# Nanobody design against a GIY-YIG nuclease family protein

Target, a GIY-YIG nuclease family protein: MPIYFTYLLECSDGSYYAGWTSDPDRRLAEHRRGQGSRYTRSRRPLRLVYTAPYATRSEAMKAERALKRLSHAQKRSLAETQELNS

Starting nanobody, numbered sequentially: QVQLVESGGGSVQAGGSLRLSCAASGYTYRIFRMGWFRQAPGKEREGVAALTSSGRTTYYADSVKGRFTVSLDNAKNTVYLQMNSLKPEDTALYYCAAQFRYRERVLDPSGYRYWGQGTQVTVSA

Folding the sequences together gives this model.
Amino acid sequence: MPIYFTYLLECSDGSYYAGWTSDPDRRLAEHRRGQGSRYTRSRRPLRLVYTAPYATRSEAMKAERALKRLSHAQKRSLAETQELNS
Amino acid sequence: QVQLVESGGGSVQAGGSLRLSCAASGYTYRIFRMGWFRQAPGKEREGVAALTSSGRTTYYADSVKGRFTVSLDNAKNTVYLQMNSLKPEDTALYYCAAQFRYRERVLDPSGYRYWGQGTQVTVSA
């Protein structure tokens, strides 16, 4: 089973934060208590709207860089597509 | 696409221990979280324990905290439920389940897509 993930957080201002982690549940909790990043600390409450699994840390890091390059509309489309396919 | 097979159920006296296993096969690379659920006769299915596919973050129902431990052997794609200090109230059909994406309510059965057939646990006084 996968042990690395990329993710998107939907912030209170409607923006998206992209990251990678070995533990999405722990990482979301860190962000929600203000210990995740400076960006998300001032933009709580947060919602985890997208995850993708990877076999290696290197693959997850590469995918995170790709997520960060997406426009706001592209990130929203990605999150909405995953919701419809669940 | 994912098959889940539970084992390790049986009968024990109150205070005893059992270890349940759940072997996952098929599209296991898509699993986000694994959970243990149980259903006693005449009751709704309830969440017992869960963990992320990494095995690092765990969740427990209040009724089992301190007595049950969920764990993962990722090399075998197998999740375990170690049940200690068993009580008659733990008597139920125990199910393993998988979800493919994040859900806020971790112990809610409605968030899990794939289910095993269940293994019976019976705890006598």
């Amino acid at each position: 089973m996968p042990i690395y993930f990329t993710y998107l957080l939907e912030c209170s201002d409607g923006s998206y934060y992209a990251g990678w982690t070995s533990d999405p549940d722990r990482r979301l909790a860190e962000h929600r208590r203000g210990q995740g990043s400076r960006y998300t600390r001032s933009r709580r409450p947060l919602r985890l709207v997208y995850t993708a699994p990877y076999a290696t840390r290197s693959e997850a890091m590469k995918a995170e860089r790709a997520l960060k390059r997406l426009s706001h509309a592209q990130k929203r489309s990605l999150a909405e597509t995953q919701e419809l396919n669940s | 696409q994912v098959q889940l097979v539970e084992s390790g159920g049986g009968s024990v006296q109150a205070g005893g221990s059992l270890r349940l296993s759940c072997a996952a096969s098929g599209y296991t690379y898509r699993i986000f979280r694994m959970g243990w659920f149980r259903q006693a006769p005449g009751k709704e299915r309830e969440g017992v324990a869960a963990l992320t596919s990494s095995g690092r973050t765990t969740y427990y129902a209040d009724s089992v905290k301190g007595r049950f431990t969920v764990s993962l052997d990722n090399a075998k794609n197998t999740v375990y439920l170690q049940m200690n200090s068993l009580k008659p109230e733990d008597t139920a059909l125990y199910y393993c389940a998988a979800q493919f994406r994040y859900r806020e309510r971790v112990l809610d059965p409605s968030g899990y897509r794939y289910w095993g057939q269940g293994t019976q646990v019976t705890v006598s006084a």

All structures and outcomes here are a model's predictions, and none has been checked by experiment.

## 1. Arg56Glu

Arg56Glu is a large predicted gain for binding. In CDR2, arginine only rests against target Asp23. Glutamate keeps that contact and adds a hydrogen bond to target Ser22 and a salt bridge to target Arg26, which apparently outweigh the like charge of Asp23. Binder Thr52 and Ser54 also gain hydrogen bonds to that aspartate. The change is carried forward.

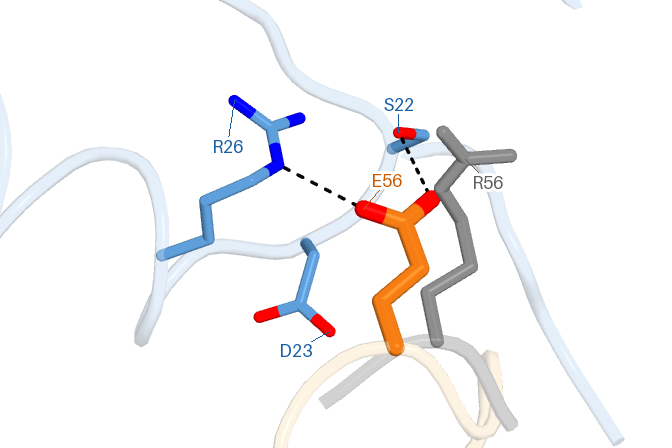
Arg56Glu with target Ser22, Asp23 and Arg26, showing the old side chain in gray, the new in orange and target residues in blue. Dashes in these pictures mark polar contacts in a single prediction; the text counts only contacts that most of the models share.

## 2. Tyr29Gln/Thr57Ser

Quick pass on Tyr29Gln/Thr57Ser: seems to help predicted binding. CDR1 position 29 only grazes the target with either side chain. Binder Ser57 keeps the hydrogen bond to target Asp23 but loses threonine's contact with Asp25. These contacts do not explain the gain. Both changes are kept.

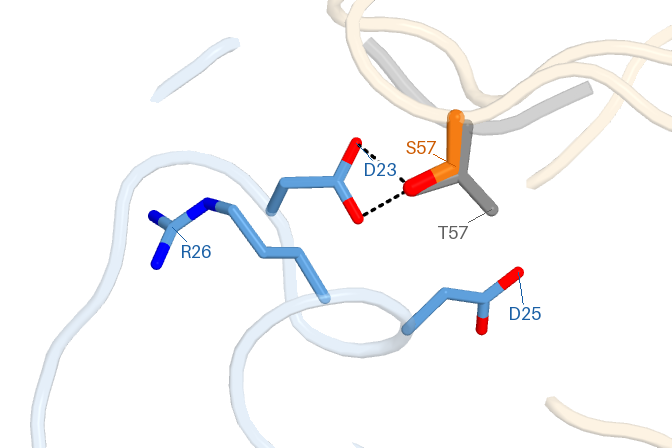
Thr57Ser with target Asp23, Asp25 and Arg26.

## 3. Ile31Pro/Tyr102Ser

The Ile31Pro/Tyr102Ser changes seem to hurt badly in the model. In CDR1, Pro31 loses isoleucine's contact with target Met1, as do binder Met34 and Ser53, perhaps because proline reshapes the loop. In CDR3, Ser102 still reaches target Leu48 but no longer Leu28. Either change could be responsible, and neither is kept.

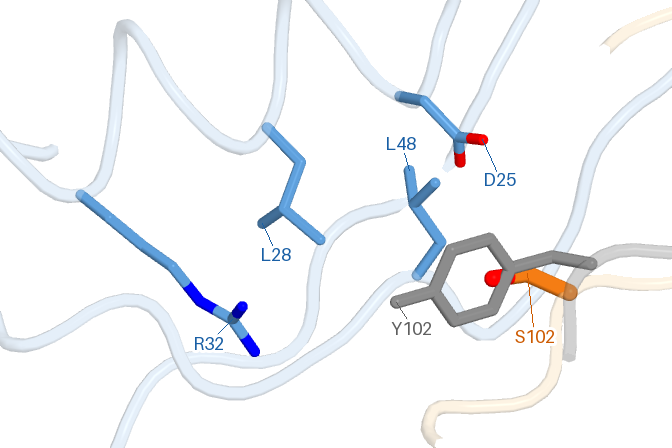
Tyr102Ser with target Asp25, Leu28, Arg32 and Leu48.

## 4. Arg103Leu

Under Arg103Leu, predicted affinity for the target holds about steady. Leucine gives up arginine's hydrogen bond to target Ser86, and binder Arg101 stops packing against target Gln82. These contacts near the target's C-terminus probably contribute little. Arg103 stays.

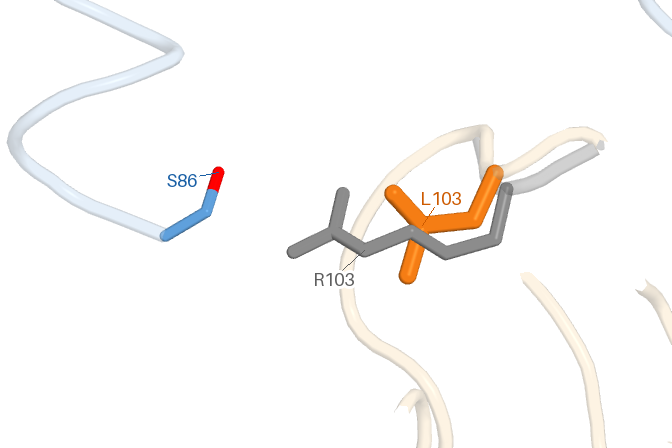
Arg103Leu with target Ser86.

## 5. Gln29Ser/Ser57Thr

Our model suggests that Gln29Ser/Ser57Thr enhances recognition of the target. The restored binder Thr57 again lies against target Asp25 while bonding to Asp23, and binder Ser29 only brushes target Pro2 and Pro53. This becomes the best design so far. It differs from mutant 1 only by Tyr29Ser, so the net gain since then belongs to position 29, though its faint contacts do not show why.

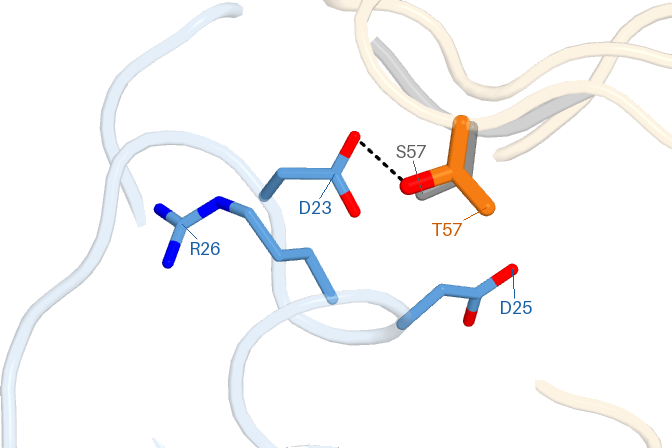
Ser57Thr with target Asp23, Asp25 and Arg26.

## 6. Thr52His/Arg103Lys

Thr52His/Arg103Lys is a large predicted loss for binding. Binder His52 reaches target Phe5 and Pro24 but lacks threonine's hydrogen bond to Asp23, and binder Glu56 loses its bond to target Ser22. Binder Lys103 drops the bond that arginine now makes to the backbone of target Leu84. Since position 103 tolerates leucine, the bulky histidine is the likelier cause. Both are discarded.

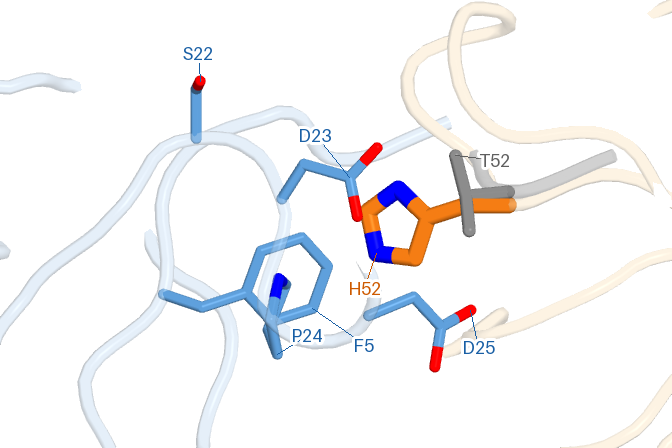
Thr52His with target Phe5, Ser22, Asp23, Pro24 and Asp25.

## 7. Ile31Leu/Tyr102Arg

Quick pass on Ile31Leu/Tyr102Arg: seems to hurt modelled binding severely. Binder Leu31 still touches target Met1. Binder Arg102 gains a salt bridge to target Asp25, but of the target leucines that tyrosine covers, Leu28, Leu48 and Leu84, it retains only Leu48. The charge pair may be poor compensation for lost hydrophobic packing, though Leu31 could share the blame. Neither is kept.

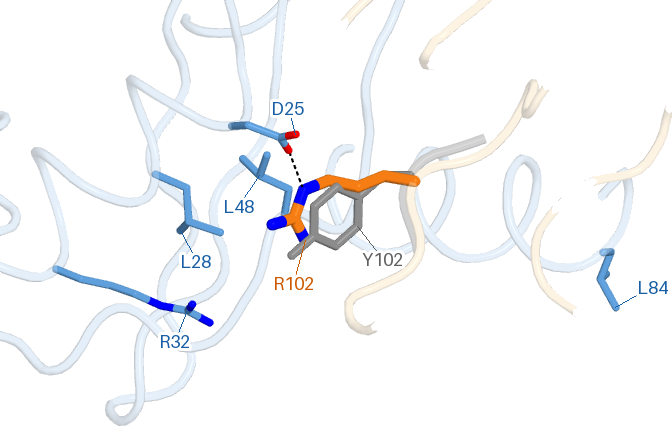
Tyr102Arg with target Asp25, Leu28, Arg32, Leu48 and Leu84.

## 8. Glu56Gln/Glu104Thr

The Glu56Gln/Glu104Thr changes seem to hurt greatly in the prediction. Binder Gln56 hydrogen-bonds to target Ser22 and Arg26 but cannot form glutamate's salt bridge. Binder Thr104 loses the salt bridge to target Arg32. Pairing these arginines with acids probably matters, although the two losses cannot be separated. Both glutamates stay.

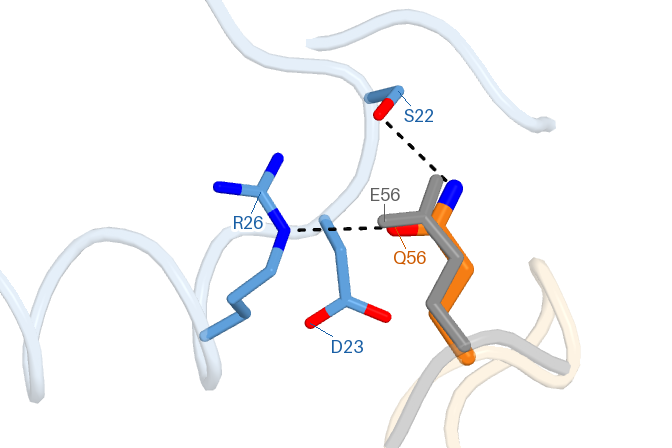
Glu56Gln with target Ser22, Asp23 and Arg26.

## 9. Arg30Leu/Ser54Glu

Under Arg30Leu/Ser54Glu, predicted affinity goes down sharply. The model cannot place this mutant reliably, so its contacts are unknown. Beforehand, binder Arg30 has no stable contact, while Ser54 touches target Ile3 and hydrogen-bonds to target Asp23. A larger, negative side chain there may crowd and repel the aspartate. The pair is dropped.

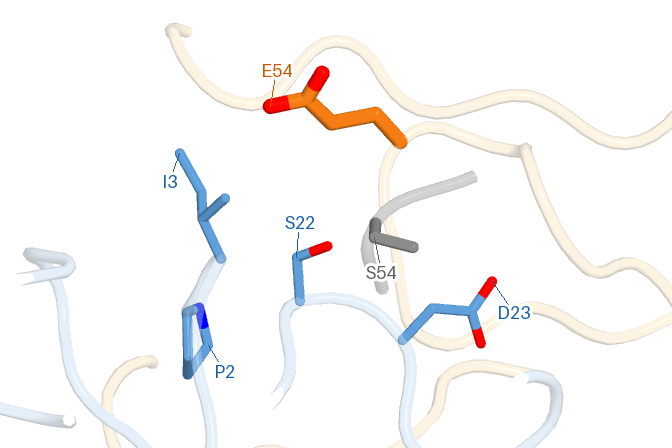
Ser54Glu with target Pro2, Ile3, Ser22 and Asp23.

## 10. Ser53Asp/Tyr102Glu

Our model suggests that Ser53Asp/Tyr102Glu strongly hinders recognition of the target. No dependable complex emerges. In the best design so far, binder Ser53 nestles against target Met1 and Pro2 and bonds to the Pro2 backbone, while binder Tyr102 covers the target's leucine patch. Both changes would put charge against largely nonpolar surfaces, a plausible penalty. Neither is kept.

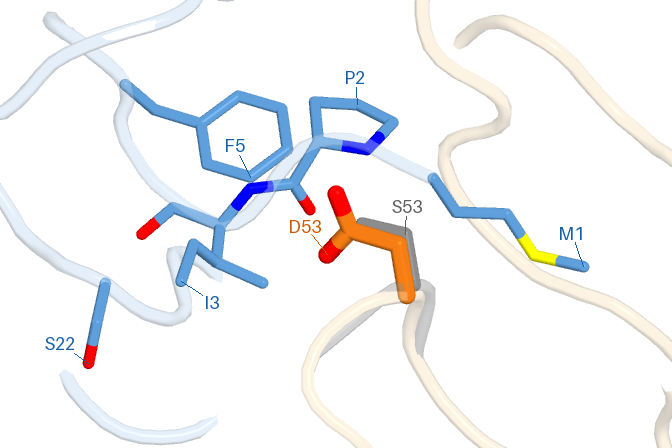
Ser53Asp, overlaid on the earlier design's pose, with target Met1, Pro2, Ile3, Phe5 and Ser22.

## 11. Ser29Phe/Phe32Thr

Ser29Phe/Phe32Thr is a predicted loss for binding. Binder Phe29 now lies against target Pro2, Pro53, Tyr54 and Ala55, but binder Thr32 loses the old ring's contacts with target Phe5, Pro24 and Thr51. A ring at 29 apparently cannot stand in for one at 32. The mutant is set aside.

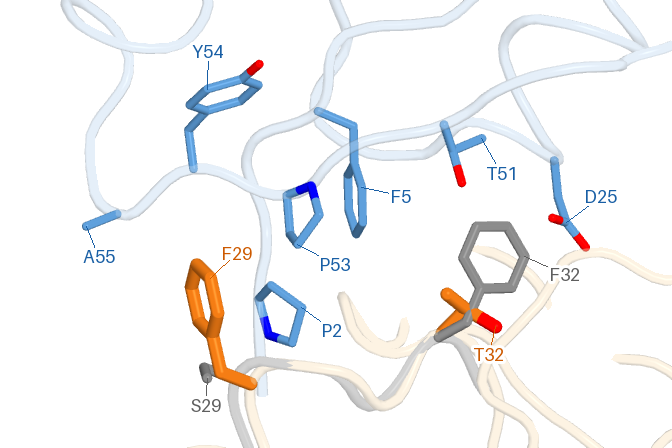
Ser29Phe/Phe32Thr with target Pro2, Phe5, Asp25, Thr51, Pro53, Tyr54 and Ala55.

## 12. Ser53Leu

Quick pass on Ser53Leu: seems to hurt predicted binding a great deal. Leucine still touches target Met1 and Pro2 but has no hydroxyl to bond to the Pro2 backbone. Binder Ser54 also loses target Ile3, and binder Glu56 its bond to target Ser22, suggesting that the extra bulk displaces CDR2. Ser53 stays.

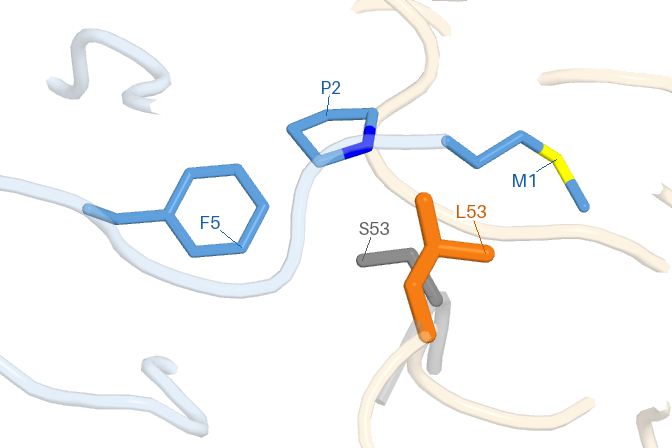
Ser53Leu with target Met1, Pro2 and Phe5.

## 13. Met34Leu/Ser53Val

The Met34Leu/Ser53Val changes seem to hurt badly in the model. Binder Leu34 keeps methionine's contact with target Met1, and binder Val53 adds one with target Phe5. As in mutant 12, however, the bond to target Pro2 and the contact between binder Ser54 and target Ile3 disappear. That points to position 53 without clearing Leu34. Both are discarded.

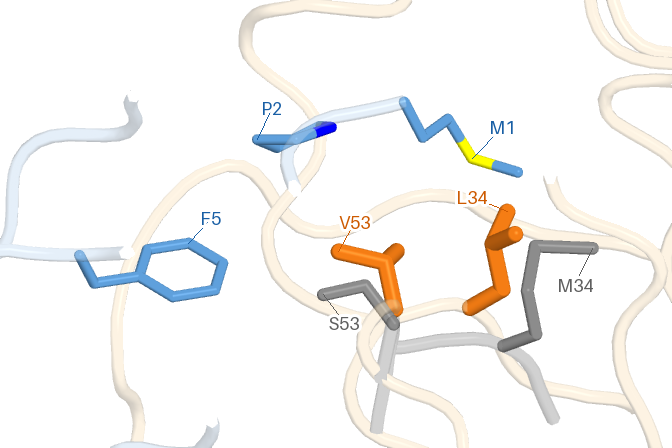
Met34Leu/Ser53Val with target Met1, Pro2 and Phe5.

## 14. Ser54Arg/Tyr59Ile

Under Ser54Arg/Tyr59Ile, computed affinity falls steeply. Binder Arg54 still touches target Ile3 but loses serine's hydrogen bond to Asp23, with no salt bridge in return. Binder Ile59 loses tyrosine's bond to target Asp25. Binder Thr52 and Glu56 also shed hydrogen bonds, so CDR2's polar contacts appear to depend on one another. Neither change is kept.

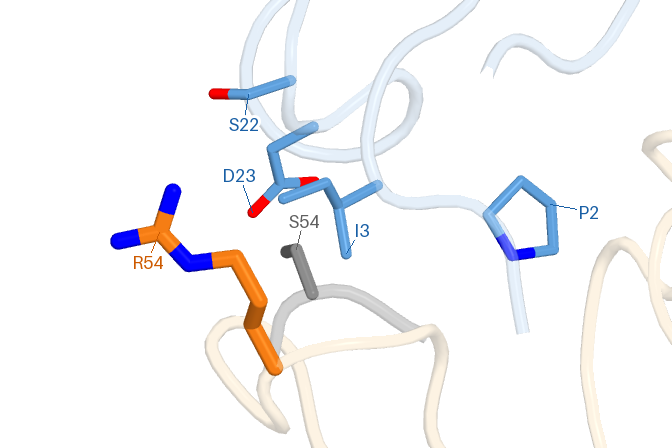
Ser54Arg with target Pro2, Ile3, Ser22 and Asp23.

## 15. Tyr102Lys

Our model suggests that Tyr102Lys greatly hinders recognition of the target. The mutant has no trustworthy placement. A flexible, charged lysine is probably a poor substitute for a flat ring against target Leu28, Leu48 and Leu84. This single change supports a role for position 102 in mutants 3, 7 and 10. Tyr102 stays.

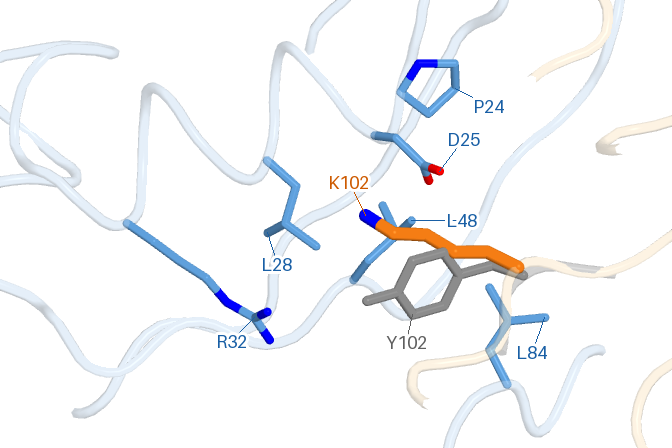
Tyr102Lys, overlaid on the earlier design's pose, with target Pro24, Asp25, Leu28, Arg32, Leu48 and Leu84.

## 16. Thr28Lys

Thr28Lys is a large predicted loss for binding. Both side chains only skim the target's N-terminus, so their own contacts do not explain it. The effect may be indirect, since binder Ser53 loses its packing and hydrogen bond with target Pro2, and binder Ser54 loses target Ile3. Thr28 stays.

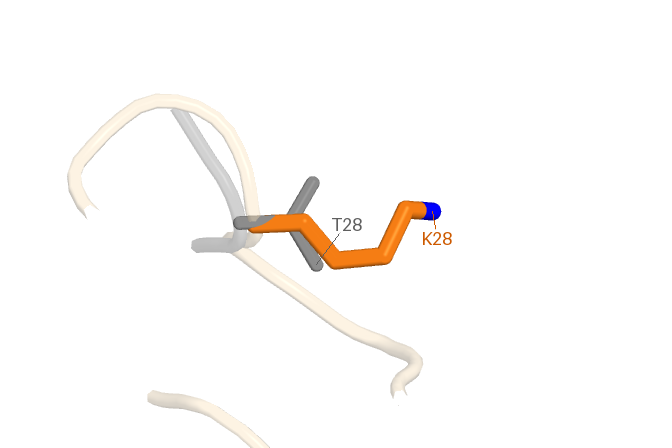
Thr28Lys, with no target residue near enough to draw.

## 17. Phe32Leu/Tyr59Phe

Quick pass on Phe32Leu/Tyr59Phe: seems to hurt predicted binding. Binder Leu32 keeps target Phe5 and Pro24 but no longer reaches Thr51. Binder Phe59 rests against target Asp25 without tyrosine's hydrogen bond. Either loss could account for the result, and both changes are dropped.

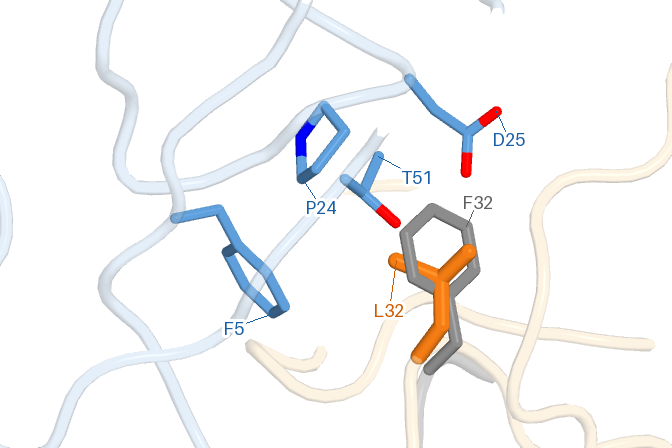
Phe32Leu with target Phe5, Pro24, Asp25 and Thr51.

## Final design and what the predictions favor

Mutant 5 is the best overall. It carries Tyr29Ser/Arg56Glu relative to the start and is predicted to bind far better, with a confidently modelled interface.

Final sequence: QVQLVESGGGSVQAGGSLRLSCAASGYTSRIFRMGWFRQAPGKEREGVAALTSSGETTYYADSVKGRFTVSLDNAKNTVYLQMNSLKPEDTALYYCAAQFRYRERVLDPSGYRYWGQGTQVTVSA

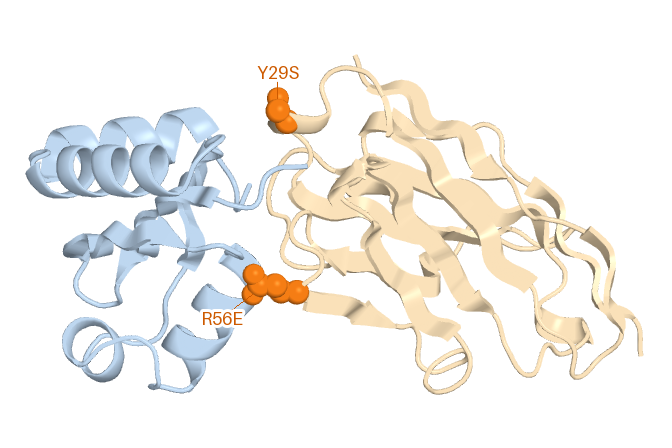
The final complex, with the target pale blue, the binder pale orange and the side chains changed by Tyr29Ser/Arg56Glu as orange spheres.

The predictions favor a CDR2 rich in hydroxyl groups. Binder Thr52, Ser54 and Thr57 bond to target Asp23, binder Ser53 to the target Pro2 backbone, and binder Tyr59 to target Asp25. They also favor matched charges, most clearly binder Glu56 with target Arg26. Binder Glu104 pairs with target Arg32 and binder Arg33 with target Asp25, though the first is never changed alone and the second is never changed.

On the nonpolar patches, the predictions favor aromatic rings: binder Tyr102 on target Leu28, Leu48 and Leu84, and probably binder Phe32 on target Phe5, Pro24 and Thr51. Binder Ile31, Met34 and framework residues Leu72, Asn74 and Asn77 surround target Met1. At binder position 29 serine is preferred to tyrosine, while 103 tolerates leucine.

The predictions argue against larger side chains at binder positions 52 to 54, small or charged replacements for Tyr102, removing both salt-bridging glutamates, and lysine at 28.